Mutational analysis of a minibinder against a Caulobacteraceae SRPBCC domain-containing protein

The target was an SRPBCC domain-containing protein from Caulobacteraceae.

Target sequence: MEGENLKHEIEVRAPAAHAFSVFVDEMSGWWPFAYTVSKDPLAKVVMEPRLGGSWFELTVSGRRIPWGAVAAFTPETHLGLTRTGSDGHPLSNISIWFRPRSAKLTQVELQHQAACAHSIAEDGDPLSQPSAWPAILREYAEAASPTSRALLNA

Starting binder sequence: NNRAELEKMNEEQLTRRLIRLLRMYFEAKASGGSRAEINRLKRQIYQVQEVLAEKIERRLANQ

In silico complex, binder last:
Amino acid sequence: MEGENLKHEIEVRAPAAHAFSVFVDEMSGWWPFAYTVSKDPLAKVVMEPRLGGSWFELTVSGRRIPWGAVAAFTPETHLGLTRTGSDGHPLSNISIWFRPRSAKLTQVELQHQAACAHSIAEDGDPLSQPSAWPAILREYAEAASPTSRALLNA
Amino acid sequence: NNRAELEKMNEEQLTRRLIRLLRMYFEAKASGGSRAEINRLKRQIYQVQEVLAEKIERRLANQ
């Protein structure tokens, strides 16, 4: 039984290559602090930028807590992620498309497809909450914009 | 916080600093703190996380 499919779109004031690179290569520098799996503070978010790459958090104690894996990887265009539970069972599929609107503007579309029709409360995944991806994408878009990035670094 | 100062701290000191900064960040968000204050706290948290992650990874690589 297929679960709920949620779709989110944002515009990023950057070329598609940059929007993709910030999402994939700089995730640890913009991932919001509230959206982690463990109760420990995280030290780093890691996504290995290749098909089959691991996606996980590194906690301050040095534990690697799996989040999932890279299921599709087309540089500058498309990133697919599987989200998995701590025992390895599938929770959702996440698809992110990077579509150029102009030389300096990219539409980023994210689709979240729950693997099961069960509610978020039964799985406990913070990323399945309706407010999660909008908040995450807002932080991402801010990081991908050169003006917003300069303010964060000052 | 500057990078050189953080690099002199050990993992336990960095972790305590990070926990304190996270508490301040979430309190500021909950109380409607200014955007400038929230952004300053974010910058400090990311700086600490970056140095801490490097120290953790170096330690794990040496095991």

Every structure and outcome described here was predicted computationally, and none was measured.

In trial 1, the binder mutations p.Tyr25His, p.Arg43His and p.Leu60Phe together greatly underperformed the starting design in silico. Tyr25 had rested against target Phe33, Arg43 had contacted target Leu152 and hydrogen-bonded to the Leu151 backbone, and Leu60 had grazed target Gly62. The variant could not be placed reliably on the target, and no single mutation could be blamed.

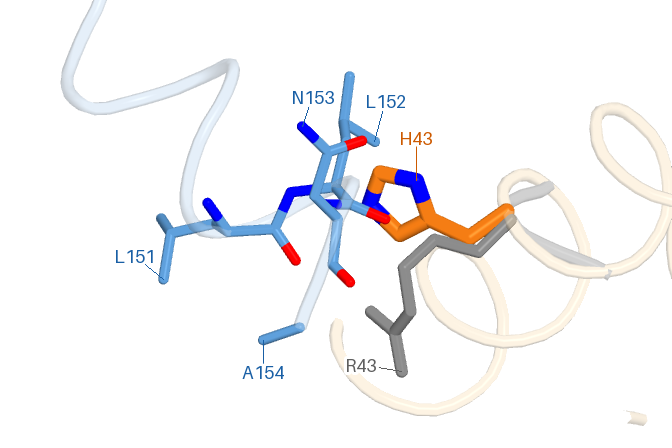
Binder p.Arg43His overlaid on the earlier pose near target Leu151 and Leu152, with the old side chain gray, the new one orange and target residues blue. The close-ups each come from a single predicted structure, whose polar contacts are dashed; the discussion ignores those that don't recur across predictions.

Trial 2 introduced p.Ile45Tyr, which also underperformed by a wide margin. Ile45, in binder helix 3, had lain against target Phe33. No dependable complex was predicted with tyrosine, possibly because its larger ring did not fit there.

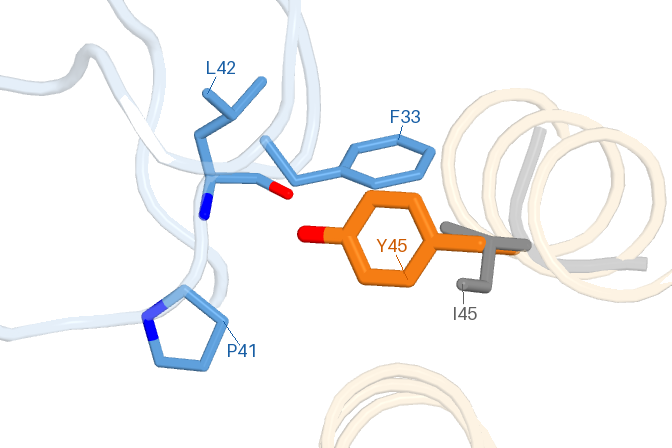
Binder p.Ile45Tyr overlaid on the earlier pose, with target Phe33, Pro41 and Leu42.

Trial 3 combined p.Phe26Arg, p.Lys42Arg and p.Leu52Asp and underperformed severely, leaving the binding mode unresolved. Phe26 had covered target Phe33 and Ala34, Leu52 had met target Val60, and Lys42 had lain along target Phe33 while forming salt bridges with Glu139 and Glu142. Placing charges at nonpolar contacts was a plausible cause, although the mutations were not separated.

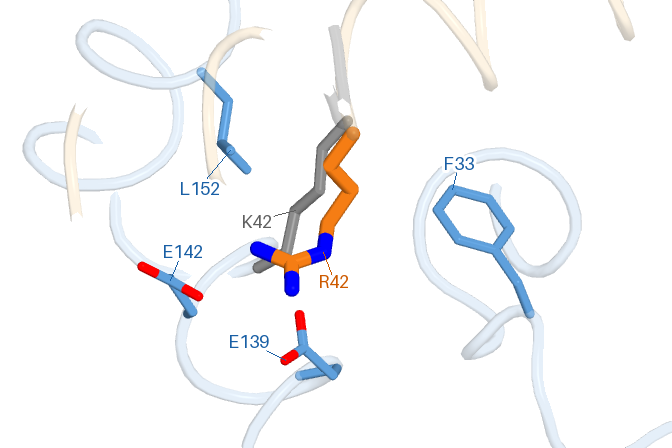
Binder p.Lys42Arg overlaid on the earlier pose, with target Phe33, Glu139 and Glu142.

With p.Arg43Ala alone, trial 4 greatly underperformed the starting design. Alanine could not reproduce the arginine's reach to the target Leu151 backbone and Leu152, which may explain why no reliable complex emerged.

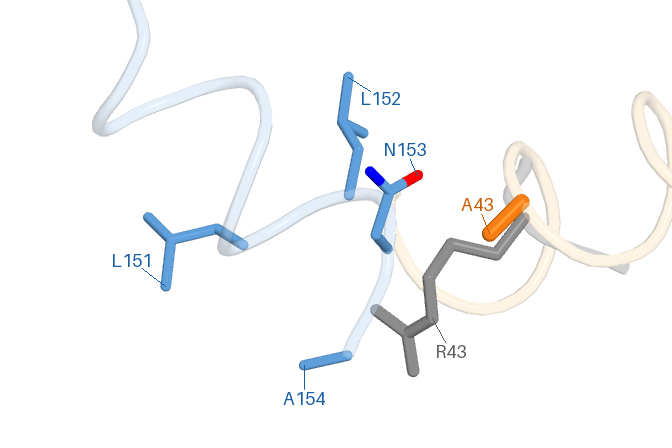
Binder p.Arg43Ala overlaid on the earlier pose, with target Leu151 and Leu152.

Trial 5, p.Leu22Tyr, likewise underperformed heavily. Leu22, in binder helix 2, had nestled against target Phe33 and Pro41. The variant's placement was uncertain, suggesting that this nonpolar site did not accommodate a bulkier, hydroxyl-bearing ring.

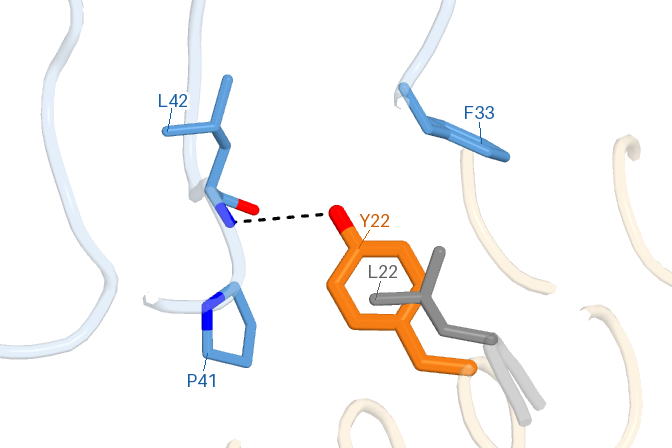
Binder p.Leu22Tyr with target Phe33, Pro41 and Leu42.

In trial 6, p.Leu60Gln outperformed the starting design in silico and became the running best. Where leucine had only brushed target Gly62, glutamine formed a hydrogen bond to its backbone. A polar partner for that backbone probably accounted for the gain, which came despite the loss of the salt bridge between binder Lys42 and target Glu142.

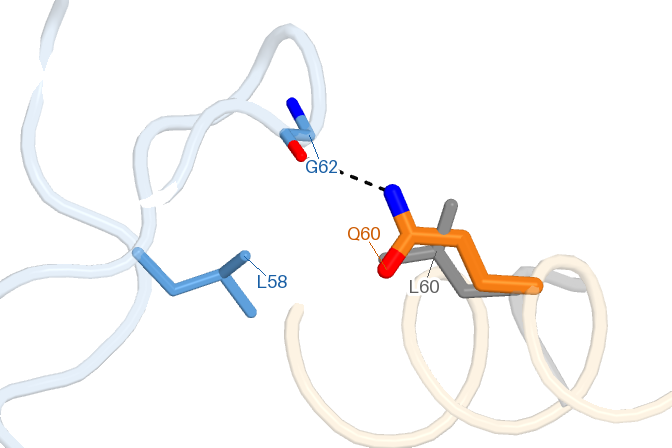
Binder p.Leu60Gln with target Leu58 and Gly62.

Trial 7 added p.Phe26Tyr, p.Arg35His and p.Gln49His and greatly underperformed the running best. Phe26 had contacted target Phe33 and Ala34, Arg35 had only skimmed target Glu142, and Gln49 had hydrogen-bonded to the target Leu42 backbone while touching Ala43. Histidine may have been unable to keep that bond, but without a credible pose the cause remained open.

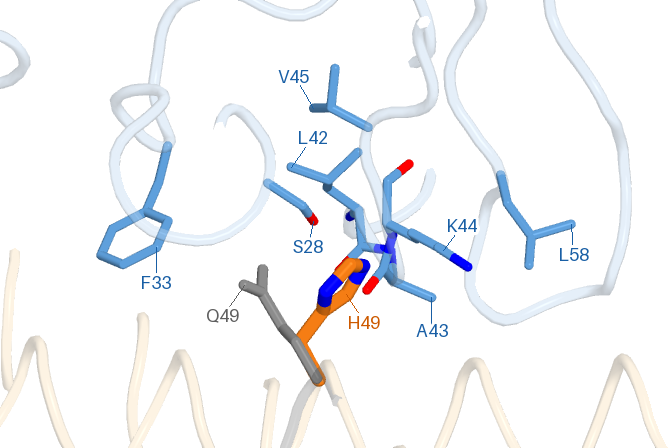
Binder p.Gln49His overlaid on the earlier pose, with target Leu42 and Ala43.

The p.Tyr46Arg mutation of trial 8 outperformed the running best and was carried forward. Arginine preserved the tyrosine's packing against target Gly29, Trp30 and Phe33 and its hydrogen bonds to the Trp30 and Trp31 backbone. It added bonds to the backbone of target Ser28 and Gly29, and binder Lys42 regained its salt bridge with target Glu142. The guanidinium group, a versatile hydrogen-bond donor, appeared well suited to the carbonyls in this stretch.

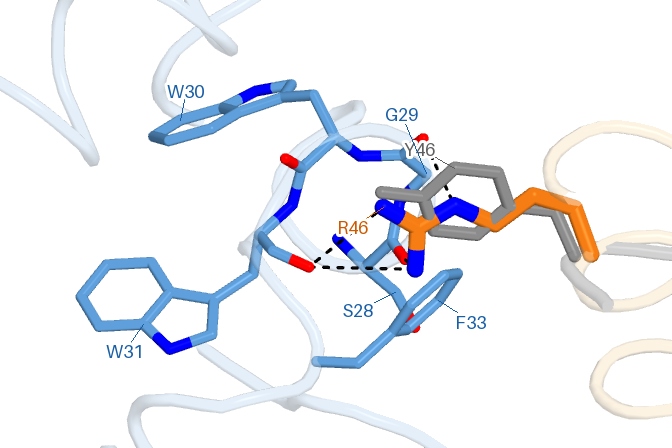
Binder p.Tyr46Arg with target Ser28, Gly29, Trp30, Trp31 and Phe33.

Trial 9 tested p.Leu18Met, which underperformed by a large margin and gave no trustworthy complex. Leu18 had made only glancing contact with target Pro41, Leu42 and Val60, so its contacts did not explain an effect of this size.

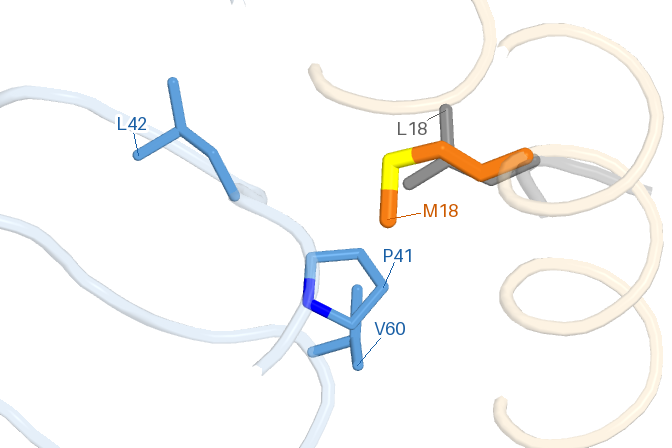
Binder p.Leu18Met overlaid on the earlier pose, with target Pro41, Leu42 and Val60.

At the same position, p.Leu18Tyr strongly underperformed in trial 10. The ring may have crowded the space beside target Pro41, Leu42 and Val60, although the model was too uncertain to show this.

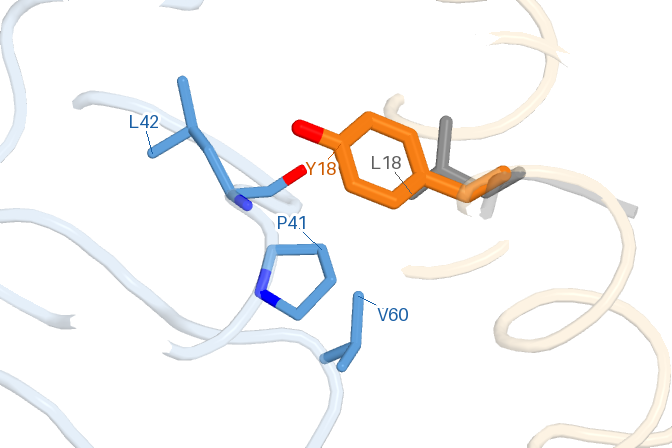
Binder p.Leu18Tyr overlaid on the earlier pose, with target Pro41, Leu42 and Val60.

Trial 11, comprising p.Arg43Gln, p.Gln49Met and p.Ala53Leu, underperformed severely and yielded no settled binding mode. By this stage Arg43 only grazed target Leu152. Methionine lacked the amide with which Gln49 could bond to the target Leu42 backbone, and leucine needed more room than Ala53 had occupied against target Ala43 and Lys44. Any of these changes could have contributed.

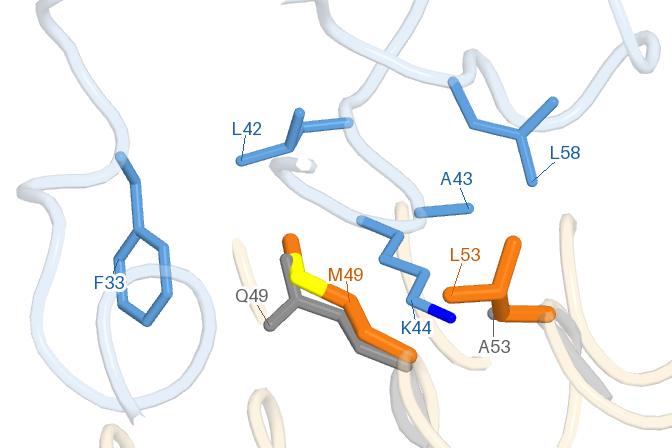
Binder p.Gln49Met and p.Ala53Leu overlaid on the earlier pose, with target Leu42, Ala43 and Lys44.

In trial 12, p.Leu18Ile greatly underperformed the running best. Merely moving a side-chain branch left the binder without a reliable placement, a result that the light contacts of Leu18 with target Pro41, Leu42 and Val60 again failed to explain.

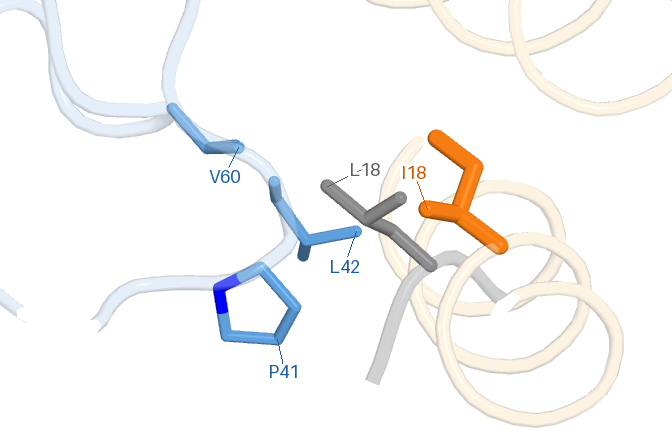
Binder p.Leu18Ile with target Pro41, Leu42 and Val60.

Trial 13 combined p.Leu18Ile, p.Glu57Ile and p.Asn62Ala and outperformed the running best in silico, so all three were retained. Ile18 now sat against target Val60, and position 57 exchanged a salt bridge with target Lys44 for nonpolar contact with Leu58. Neither asparagine nor alanine at binder position 62 engaged the target consistently. Elsewhere, binder Ile56 gained contact with target Gly62, while binder Ile19 lost contact with target Pro41. Because p.Leu18Ile alone had fared so poorly, its effect evidently depended on one or both accompanying mutations, and none could be credited individually.

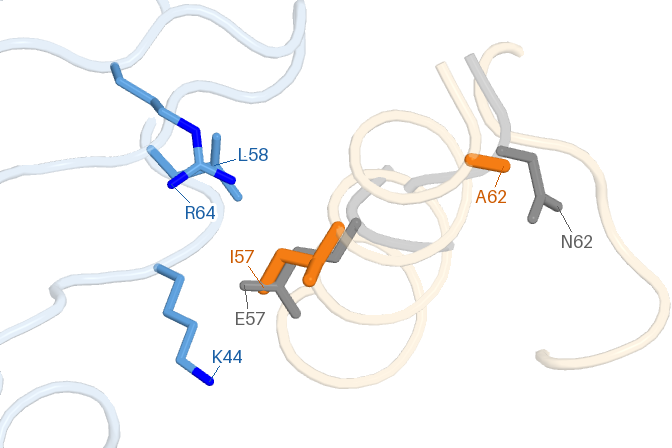
Binder p.Glu57Ile and p.Asn62Ala with target Lys44, Leu58 and Arg64.

Repeated on this background in trial 14, p.Ile45Tyr again underperformed heavily. Tyrosine lost the isoleucine's contact with target Phe33 and found no lasting replacement. Binder Tyr25 also separated from target Phe33, binder Phe26 from target Ala34, and binder Lys42 from target Glu142, suggesting that the larger ring unsettled the surrounding patch.

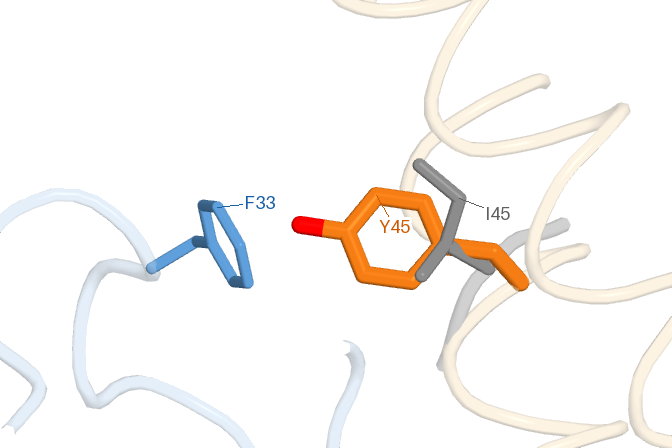
Binder p.Ile45Tyr with target Phe33.

Together, p.Ile18Val, p.Leu52Asn and p.Gln60Glu greatly underperformed in trial 15, with no dependable complex. Ile18 and Leu52 had both contacted target Val60, while Gln60 had hydrogen-bonded to target Arg64 and the Gly62 backbone. Reduced nonpolar cover of the valine, or glutamate's inability to donate a hydrogen bond, may have been responsible.

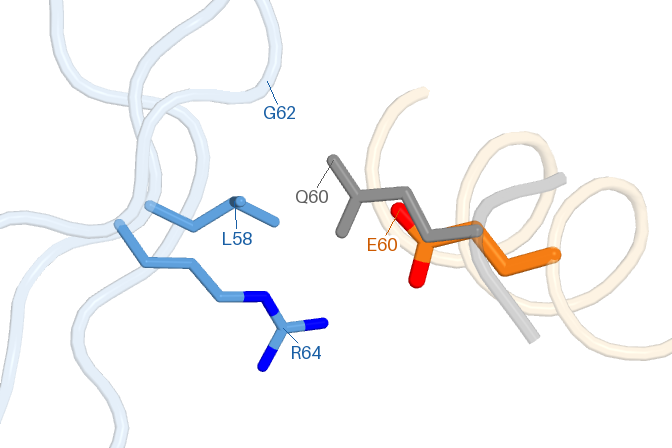
Binder p.Gln60Glu overlaid on the earlier pose, with target Leu58, Gly62 and Arg64.

Trial 16, the reversion p.Arg46Tyr, underperformed by a wide margin. In the running best, Arg46 bonded to the backbone of target Gly29 and Trp31 and lay against Gly29, Trp30 and Phe33. The result supported the preference for arginine, although the contacts did not explain why tyrosine, compatible with earlier designs, now left the pose undefined.

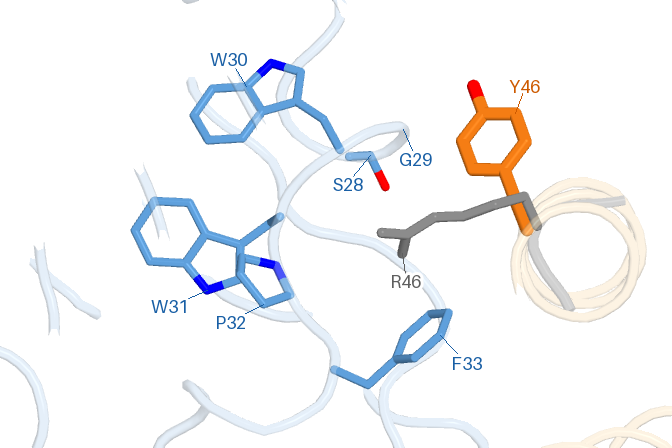
Binder p.Arg46Tyr overlaid on the earlier pose, with target Gly29, Trp30, Trp31 and Phe33.

In trial 17, p.Ile57Met performed about level with the running best in silico and was not adopted. Methionine kept the contact with target Leu58 and also reached Lys44, suggesting that either nonpolar side chain could serve here.

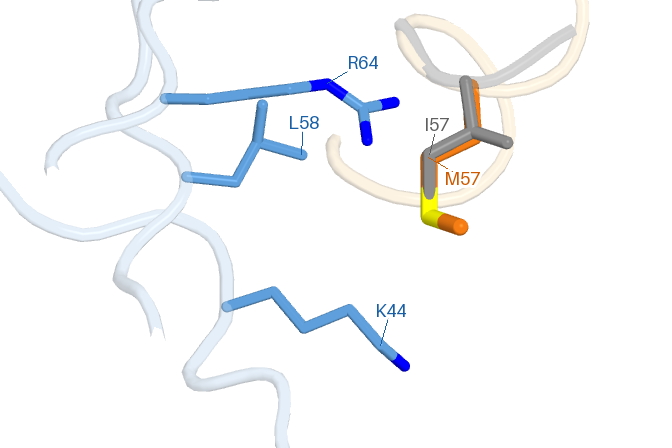
Binder p.Ile57Met with target Lys44, Leu58 and Arg64.

The best design overall came from trial 13 and carried p.Leu18Ile, p.Tyr46Arg, p.Glu57Ile, p.Leu60Gln and p.Asn62Ala. It far outperformed the starting design in silico, and its interface was predicted with confidence.

Final binder sequence: NNRAELEKMNEEQLTRRIIRLLRMYFEAKASGGSRAEINRLKRQIRQVQEVLAEKIIRRQAAQ

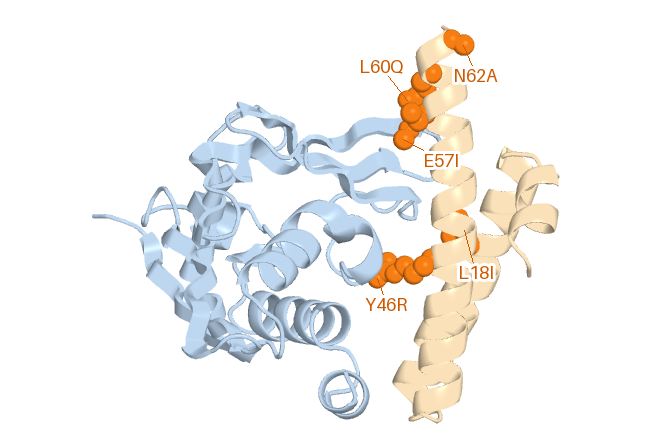
The whole final complex, with the target pale blue, the binder pale orange and side chains that differ from the start as orange spheres.

Overall, the predictions favored nonpolar cover of two target patches. Binder Leu22, Tyr25, Phe26 and Ile45 surrounded target Phe33, while binder Thr15, Ile18, Leu52, Ile56 and either isoleucine or methionine at 57 covered the region of target Leu58 and Val60. The clearest individual gains came from side chains able to donate hydrogen bonds to the target backbone, namely Arg46 near target Gly29 and Trp31, and Gln60 at target Gly62. The best model also retained binder Gln49 at the target Leu42 backbone, the small Ala53 against target Ala43 and Lys44, and the positively charged Lys42 opposite target Glu139 and Glu142.

The predictions disfavored tyrosine at binder positions 22 and 45, a return to tyrosine at 46, alanine at 43 in the starting design, and each isolated replacement of Leu18 tested. Charged or more polar residues at 26 and 52, replacement of Gln49, added bulk at 53 and glutamate at 60 also appeared best avoided, although that evidence came only from combined mutations.